# Fitting a nanobody to a PemK/MazF-family toxin: side chains at a helix, a strand and a proline-rich tail

The chemical problem here is a mixed surface. The binder has to cover greasy patches on a helix and a strand, while dealing with acidic residues, an arginine and a short run of prolines right beside them. Too much polarity wastes the greasy parts, and a side chain of the wrong size or charge has little room to hide.

The target is a type II toxin-antitoxin system toxin of the PemK/MazF family, from Thermoplasmata. Many toxins of this family are ribonucleases. The binder is a nanobody, numbered sequentially along the chain shown rather than by an antibody scheme.

Target sequence: MIIENLQIWSADVWFEEGTQSKPRPVIVVDSVSYSILQLTSKTEREGYVIKDWEKAGLRKPSVIRTDRLVILRESDFKDYVGTLTERDVEGFLTYLRSNPPYH

Starting binder sequence: QVQLVESGGGLVQAGGSLRLSCAASGSTSSIFEMGWYRQAPGKERELVAAILVESGFAYYADSVKGRFTISRDNAKNTVYLQMNSLKPEDTAVYYCAAATGVLSPFYWGQGTQVTVSS

Computed backbone of the complex, before any changes:
Amino acid sequence: MIIENLQIWSADVWFEEGTQSKPRPVIVVDSVSYSILQLTSKTEREGYVIKDWEKAGLRKPSVIRTDRLVILRESDFKDYVGTLTERDVEGFLTYLRSNPPYH
Amino acid sequence: QVQLVESGGGLVQAGGSLRLSCAASGSTSSIFEMGWYRQAPGKERELVAAILVESGFAYYADSVKGRFTISRDNAKNTVYLQMNSLKPEDTAVYYCAAATGVLSPFYWGQGTQVTVSS
């Protein structure tokens, strides 16, 4: 299983709510540490709004949440979903570089 | 650990061109992205241009699109910034930056001064 930066995966992410975890869409932001950002279909949430979500393999309009970094184990990654289009790679990276937590 | 050394800065008249270079050394196989940021006196450091190492995908700040081009020489682990049609507003210290991931902290060079006179 090869996990690379900017890939979208279905992965187990621990939640406070709910009695049972379900895999959630995530985007890989550091493939060495398995750091990810969650995606949400709540498009009013703060983050990068994906333009070409269907081409990225997502079932719903989605936002990449940029407010919480999560570190996973390799075994938490379940299924590859897809990758962002070039338009969304540019949009997402520009968003991060204009609003970096370490800038 | 990555070290970055910039060169190519200087004084140029408006409308002129400069080419900046940044050589990376150290653990360069782990680099995800290299780029250029700039900081004018009294302002925050801002993105100018960046390039993804693996794919060669480049992106730019709106203020430099069409005037600046970032490129990479993989054999030398060096990135370049070709700056054309320079304006006084481009005057700044230009910093090379490298990141090992999408949200990883950056490695920074020491900076090179670019001054554009009107």
């Amino acid at each position: 299983m090869i996990i690379e930066n900017l890939q979208i995966w279905s992965a187990d992410v621990w939640f406070e709510e709910g009695t049972q975890s379900k895999p959630r869409p995530v985007i890989v932001v550091d493939s060495v540490s398995y750091s990810i950002l969650q995606l949400t279909s709540k498009t009013e949430r703060e983050g990068y709004v994906i333009k070409d979500w269907e081409k990225a393999g997502l079932r719903k309009p989605s936002v990449i949440r940029t407010d919480r970094l999560v570190i996973l184990r390799e075994s938490d990654f379940k299924d590859y979903v897809g990758t962002l289009t070039e338009r969304d790679v540019e949009g997402f990276l520009t968003y991060l570089r204009s609003n970096p937590p370490y800038h | 650990q990555v070290q970055l050394v910039e060169s190519g800065g200087g004084l140029v008249q408006a409308g002129g061109s400069l080419r900046l270079s940044c050589a990376a050394s150290g653990s360069t196989s782990s680099i995800f992205e290299m780029g250029w940021y700039r900081q004018a006196p009294g302002k925050e450091r801002e993105l100018v241009a960046a390039i993804l190492v693996e794919s060669g995908f480049a992106y730019y700040a709106d203020s430099v699109k069409g005037r600046f081009t970032i490129s990479r020489d993989n054999a030398k682990n060096t990135v370049y910034l070709q700056m054309n049609s320079l304006k006084p507003e481009d005057t700044a210290v230009y910093y090379c930056a490298a990141a090992t991931g999408v949200l990883s902290p950056f490695y920074w060079g020491q900076g090179t001064q670019v001054t554009v006179s009107s």

The structures are computed models, and whether a mutation raises, lowers or preserves binding is likewise a computational judgment, not a measurement.

On the target, the helix offers Glu86, Val89, Glu90, Leu93, Leu96 and Arg97. The strands offer Leu6, Val29 and Leu37, and Pro100, Pro101 and Tyr102 form the tail. In the starting model, the binder's CDR1 places Phe32 against target Asn5 and Leu6, and Glu33 in a salt bridge with Arg97. CDR2 covers the helix with Leu52, Phe57 and Tyr59. CDR3 reaches the strand with Val102 and Leu103, while Phe106 lies against Arg97.

Each variant below is built on the working design, meaning the best one so far.

## CDR3 and the helix-facing loops

**F106Y** is too small a change to look dramatic. My guess is that it weakens binding, by a plain margin in the prediction. In the working design, the binder's Phe106 in CDR3 lies against target Arg97. Tyr106 keeps that contact and adds a hydrogen bond to Arg97. Nearby, binder Leu103 gains target Leu69 and Pro101 but loses Leu37. The contacts don't explain the drop, since on paper the tyrosine gains more than it gives up. Phe106 stays.

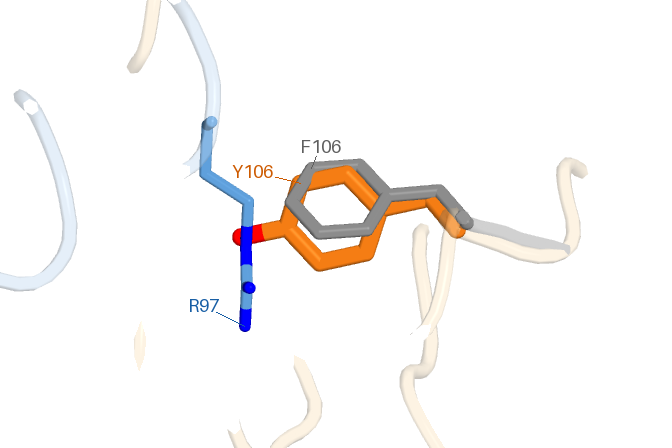
Close-up of F106Y, with the old binder laid onto the new pose; the old side chain is gray, the new one orange and target Arg97 blue. These views use one predicted model apiece and draw its polar contacts as dashes; the discussion ignores those that don't recur across predictions.

The next variant pairs E33Q in CDR1 with F57R in CDR2. Here the pair is predicted to lower binding, and by a lot. Before the change, Glu33 forms a salt bridge with target Arg97, and Phe57 covers Glu86, Val89 and Glu90 on the helix. Afterwards the model can't place either new side chain reliably, so there are no new contacts to read. A likely factor is that glutamine has no charge to pair with Arg97, but the two mutations can't be separated. The working design is unchanged.

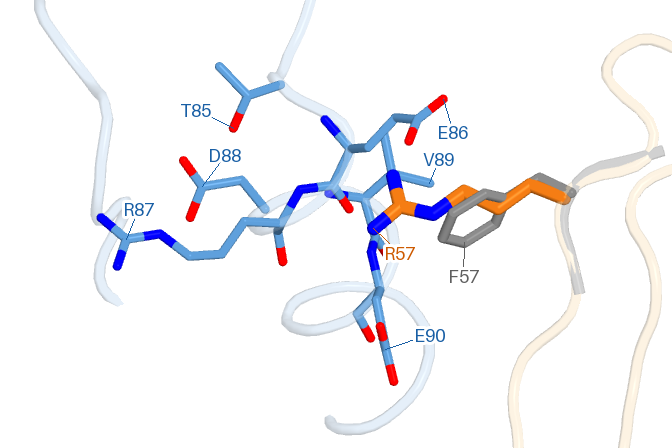
Close-up of F57R, with the variant laid onto the earlier design's pose, near target Glu86, Val89 and Glu90.

Another variant carries Y59R in CDR2 along with V102T, L103V and F106G in CDR3. Provided all four are present, the binder's hold on the target is expected to loosen greatly. Tyr59 had touched target Glu90 and Leu93. Val102 had sat among Asn5, Leu6, Val29 and Phe92, with backbone hydrogen bonds to Val29 and Arg97. Leu103 had covered Val29, Leu37 and Leu96, and Phe106 had met Arg97. None of the replacements gets a trustworthy position. Together they remove a good deal of greasy surface, which probably hurts, though no single one can be blamed. The set is dropped.

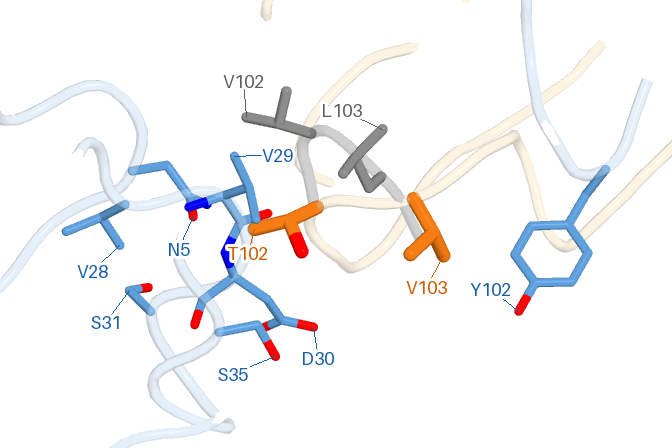
Close-up of V102T and L103V, with the variant laid onto the earlier design's pose, near target Asn5, Val29 and Asp30.

## The CDR3 turn beside Val29 and Asp30

Next comes G101S, alone. My guess is that it strengthens binding, a plain gain in the prediction. Gly101 only grazes target Asn5, Val29 and Arg97. The side chain of Ser101 makes a hydrogen bond to the backbone of Val29 and also touches Asp30. A small polar side chain plausibly suits this spot, because it adds a contact without much bulk. G101S is carried forward, so Ser101 is now part of the working design.

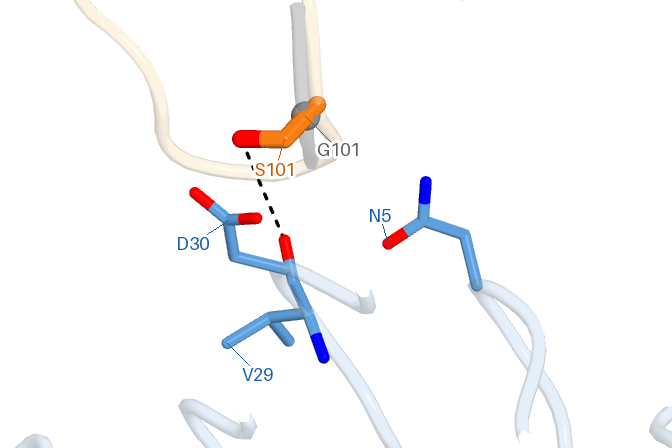
Close-up of G101S, near target Asn5, Val29 and Asp30.

With Ser101 in place, F106Y is tried again. Here it is predicted to lower binding sharply. Phe106 now touches both Arg97 and Pro100 of the target. Tyr106 gains a hydrogen bond to Arg97 and stays against it, but no longer reaches Pro100. Losing one proline contact seems too little to account for a drop this large, so the contacts leave the result mostly unexplained. Phe106 is kept.

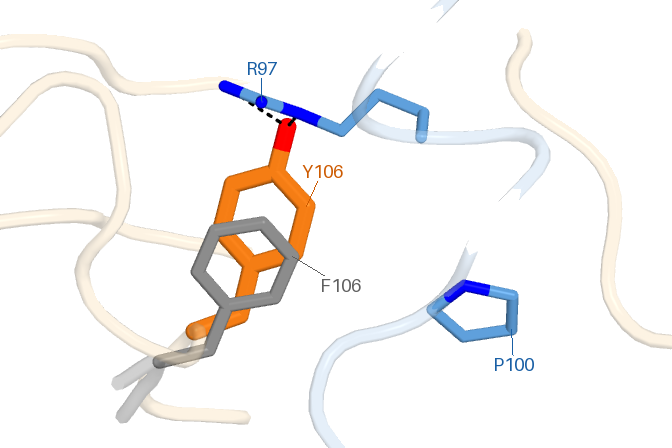
Close-up of F106Y in the Ser101 background, near target Arg97 and Pro100.

A99L and F106I, both in CDR3, come as a pair. Provided both are present, the binder's hold on the target is expected to tighten by a plain margin. Ala99 has no steady target contact, and Leu99 does little more than graze Arg97. Phe106 gives up its contacts with Arg97 and Pro100, and Ile106 makes none that last. The visible contacts therefore don't explain the gain, and nothing here says which mutation matters. Both are carried forward.

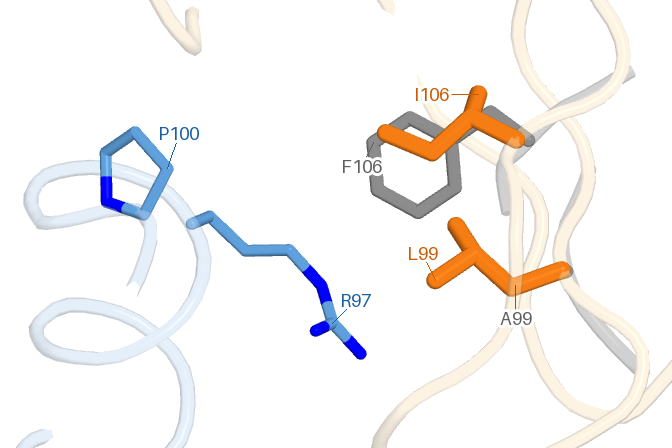
Close-up of A99L and F106I, near target Arg97 and Pro100.

## CDR2 over Leu93

This variant combines L52F in CDR2 with S101G in CDR3. My guess is that the pair weakens binding, with a large predicted loss. Leu52 rests on target Leu93, and Ser101 holds the Val29 backbone and touches Asp30. Neither Phe52 nor Gly101 is placed with any certainty. Returning to glycine removes the serine's hydrogen bond, which may contribute, but the pair alone can't show how much. The working design keeps Leu52 and Ser101.

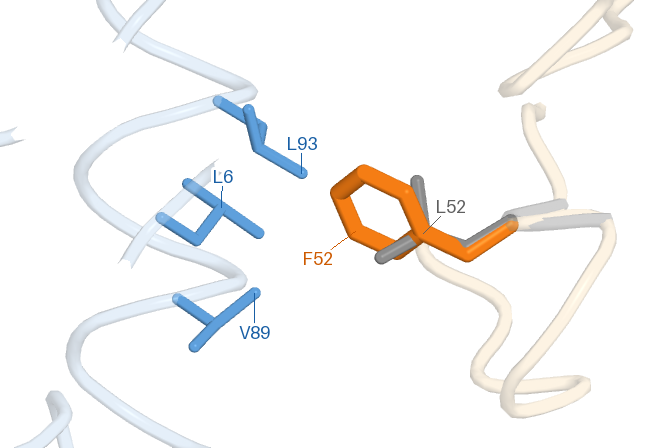
Close-up of L52F from the paired variant, laid onto the earlier design's pose, near target Leu6, Val89 and Leu93.

L52F on its own separates the two. Here it is predicted to lower binding, again by a lot. Leu52 had its contact with target Leu93, and the model offers no dependable position for Phe52. So L52F is enough by itself to cause a large predicted loss. The likely reason is size: a phenylalanine ring is bulkier than leucine and may not fit against the helix here. Leu52 stays.

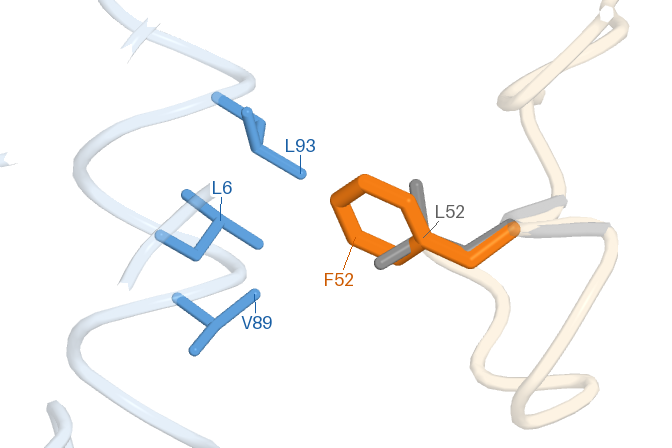
Close-up of L52F alone, with the variant laid onto the earlier design's pose, near target Leu6, Val89 and Leu93.

## Val102 and the strand

V102F changes one residue at the centre of CDR3's contact with the target. Provided it is present, the binder's hold is expected to loosen greatly. Phe102 still touches Asn5, Leu6 and Val29 and keeps its backbone hydrogen bond to Arg97. It swaps Phe92 for Leu93, however, and loses the backbone pairing with Val29. Elsewhere, binder Phe57 gains Leu93 and Leu103 gains Leu69, but Phe32 loses Asn5 and Leu6, and Ser101 loses its hydrogen bond to Val29. The larger ring probably crowds its neighbours. Val102 is retained.

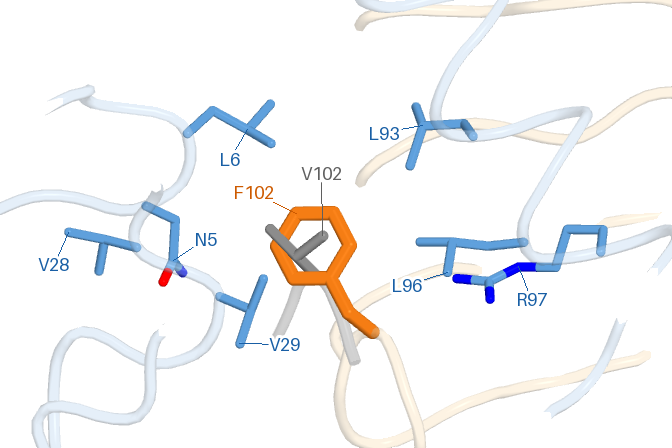
Close-up of V102F, near target Asn5, Leu6, Val29, Leu93 and Arg97.

Four mutations follow together: L52E, L99M, V102P and L103R. My guess is that this set weakens binding, with a large predicted loss. In the working design, Leu52 meets target Leu93, Leu99 grazes Arg97, and Val102 keeps its strand and helix contacts. Leu103 pairs its backbone with Val29 and covers Val29 and Leu37. No replacement is modelled with confidence. L52E and L103R put charges where the old side chains met greasy residues, a likely cost, but the shares can't be divided. None is kept.

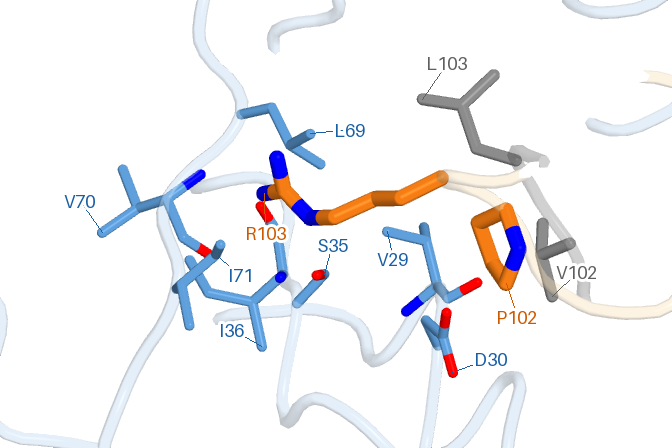
Close-up of V102P and L103R, with the variant laid onto the earlier design's pose, near target Val29, Leu69 and Asp30.

E33Q, F57K, S101G and V102I form another set. Here the four are predicted to lower binding sharply. They replace the salt bridge from Glu33 to Arg97, the Phe57 cover over Glu86, Val89 and Glu90, the Ser101 contacts with Val29 and Asp30, and the Val102 cluster. The model is unsure where all four new side chains go. Losing the charge at position 33 is again a plausible part of the cost, no more than that. The working design stands.

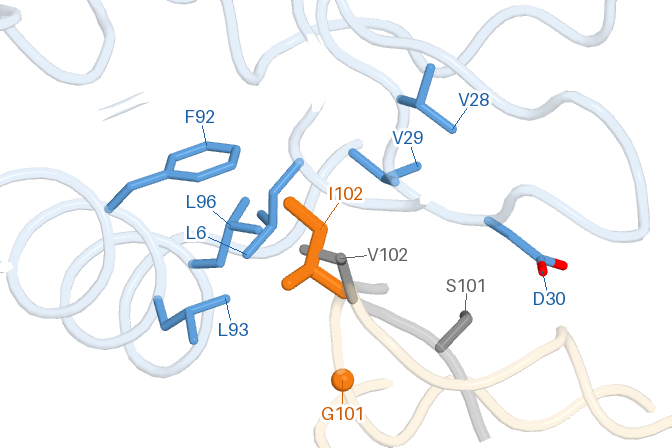
Close-up of S101G and V102I, near target Val29, Asp30, Phe92 and Leu93.

## Leu103 and the proline-rich tail

F57V in CDR2 joins L103W in CDR3. Provided both are present, the binder's hold on the target is expected to stay about the same. Val57 keeps Glu86 and Glu90 but loses Val89. Trp103 keeps the backbone pairing with Val29 and the contacts with Val29 and Leu37, and adds Leu69, Leu96 and Pro101. Binder Leu47 and Tyr59 also reach Thr94, and Ser101 gains a hydrogen bond to Asp30, while Lys65 loses its salt bridge with Glu90. Gains and losses may simply cancel. With no predicted advantage, the pair is not adopted.

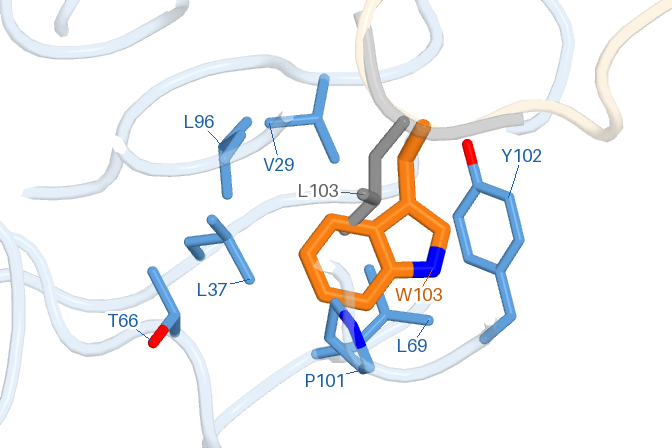
Close-up of L103W, near target Val29, Leu37, Leu69, Leu96 and Pro101.

The next set is S55T in CDR2 with T100Q, S101A and I106Y in CDR3. My guess is that it strengthens binding, by a plain predicted margin. Positions 55 and 100 have no steady target contact before or after. Ala101 gives up the hydrogen bond to Val29 but still touches Asp30. Tyr106 gains Arg97, Pro100 and Pro101, where Ile106 had nothing steady. Binder Arg45 also reaches Tyr102, and Trp108 reaches Pro100. The tyrosine's aromatic surface against the prolines may help in this setting, though the set doesn't isolate it. All four are carried forward.

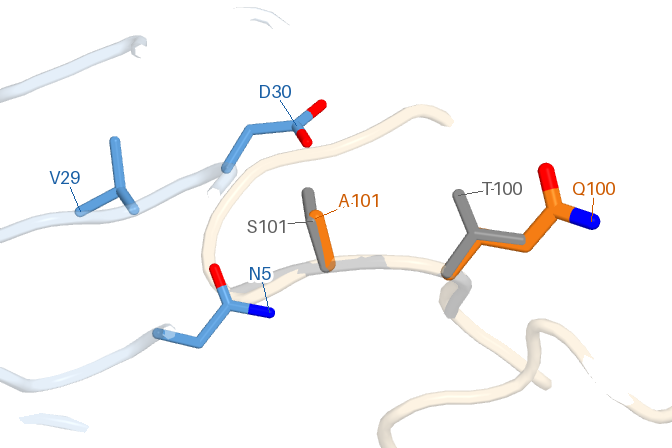
Close-up of T100Q and S101A, near target Asn5, Val29 and Asp30.

Y59Q in CDR2 is then combined with L103I in CDR3. Here the pair is predicted to lower binding by a plain margin. Gln59 forms hydrogen bonds to the Glu90 backbone, Thr94 and Arg97 and still touches Glu90, but loses Leu93. Ile103 keeps the old Leu103 contacts and adds Pro101 and Tyr102, including a backbone hydrogen bond to Tyr102. Meanwhile Tyr37 loses Pro100, Arg45 loses Tyr102 and Lys65 loses its salt bridge with Glu90. Those losses around the edge may outweigh the new hydrogen bonds. Tyr59 and Leu103 remain.

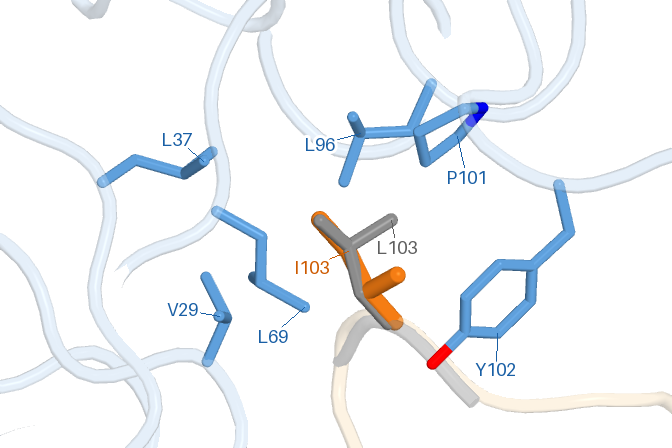
Close-up of L103I, near target Val29, Leu37, Leu96, Pro101 and Tyr102.

## All three loops at once

F32I, F57R, V102Y and Y106D touch every CDR. Provided all four are present, the binder's hold is expected to loosen greatly. Phe32 had covered target Asn5 and Leu6, Phe57 the helix at Glu86, Val89 and Glu90, Val102 its usual cluster, and Tyr106 Arg97 and the two prolines. The new side chains have no reliable positions. Three aromatic contacts are replaced at once, which probably costs a lot, but the blame can't be shared out. The working design holds.

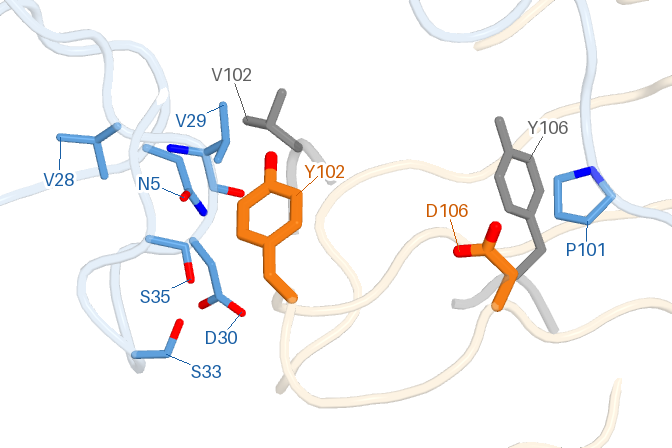
Close-up of V102Y and Y106D, with the variant laid onto the earlier design's pose, near target Asn5, Val29, Asp30 and Pro101.

F32S, E33G, L52I and F57Y are also tested as a set. My guess is that they weaken binding, with a large predicted loss. The old side chains met Asn5 and Leu6 (Phe32), Arg97 (Glu33), Leu93 (Leu52) and the Glu86, Val89 and Glu90 stretch (Phe57). The model settles on no clear placement for the new ones. E33G removes the charge that paired with Arg97, and F32S removes a greasy ring, so either could contribute. The set is rejected.

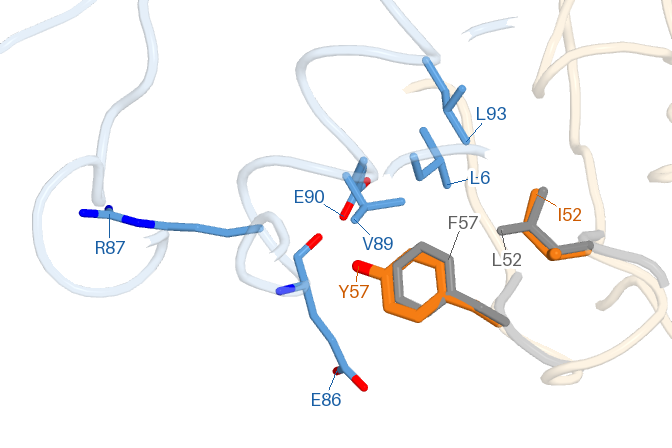
Close-up of L52I and F57Y, with the variant laid onto the earlier design's pose, near target Glu86, Val89, Glu90 and Leu93.

## The best design

The best design is the one that took up S55T, T100Q, S101A and I106Y. Compared with the start, it carries S55T, A99L, T100Q, G101A and F106Y, and its binding is predicted to be far better. The model is confident about its interface, in which Trp108 also covers Pro100, Pro101 and Tyr102.

Final binder sequence: QVQLVESGGGLVQAGGSLRLSCAASGSTSSIFEMGWYRQAPGKERELVAAILVETGFAYYADSVKGRFTISRDNAKNTVYLQMNSLKPEDTAVYYCAALQAVLSPYYWGQGTQVTVSS

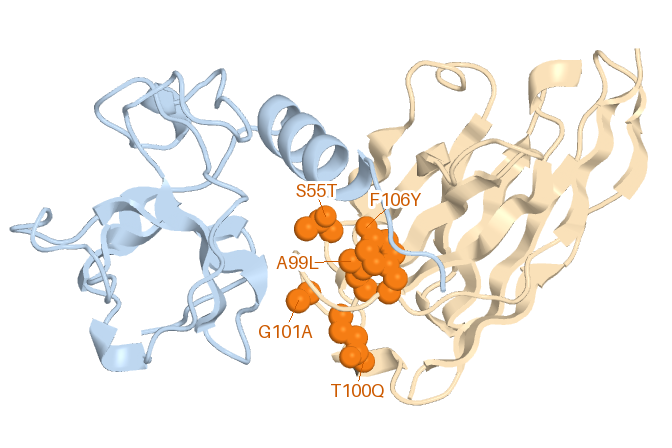
The whole final complex, with the target pale blue, the binder pale orange and the side chains that differ from the start shown as orange spheres.

## What this target wants from a binder

The predictions favor a greasy CDR3 core against the strand. Position 102 wants valine: phenylalanine alone is predicted to cost a lot, and threonine, proline, isoleucine and tyrosine all appear only in losing sets. Position 103 suits leucine, and tryptophan is tolerated alongside F57V. Arginine, valine and isoleucine there come only in losing combinations.

On the helix, position 52 wants leucine, since phenylalanine alone is predicted to be very costly. Phenylalanine at 57 and tyrosine at 59 are the safer choices, although valine at 57 held level beside L103W. In CDR1, keep Phe32 against Asn5 and Leu6, and Glu33 for its charge opposite Arg97. Every change at those two positions sits in a losing set, so the evidence is suggestive rather than clean.

Position 101 favors something small: serine alone improves on glycine, and alanine is part of a later gain. Position 106 depends on its surroundings. Tyrosine alone is predicted to hurt twice, yet it belongs to the best design, where it meets Arg97 and the prolines. Leucine at 99 arrived in a favorable pair, without proof of its own share.

Avoid extra bulk at 52 and 102, and be wary of new charges at the greasy positions. Glu54 of the binder still sits close to the target's Glu4, a like-charge pairing that none of these variants tests.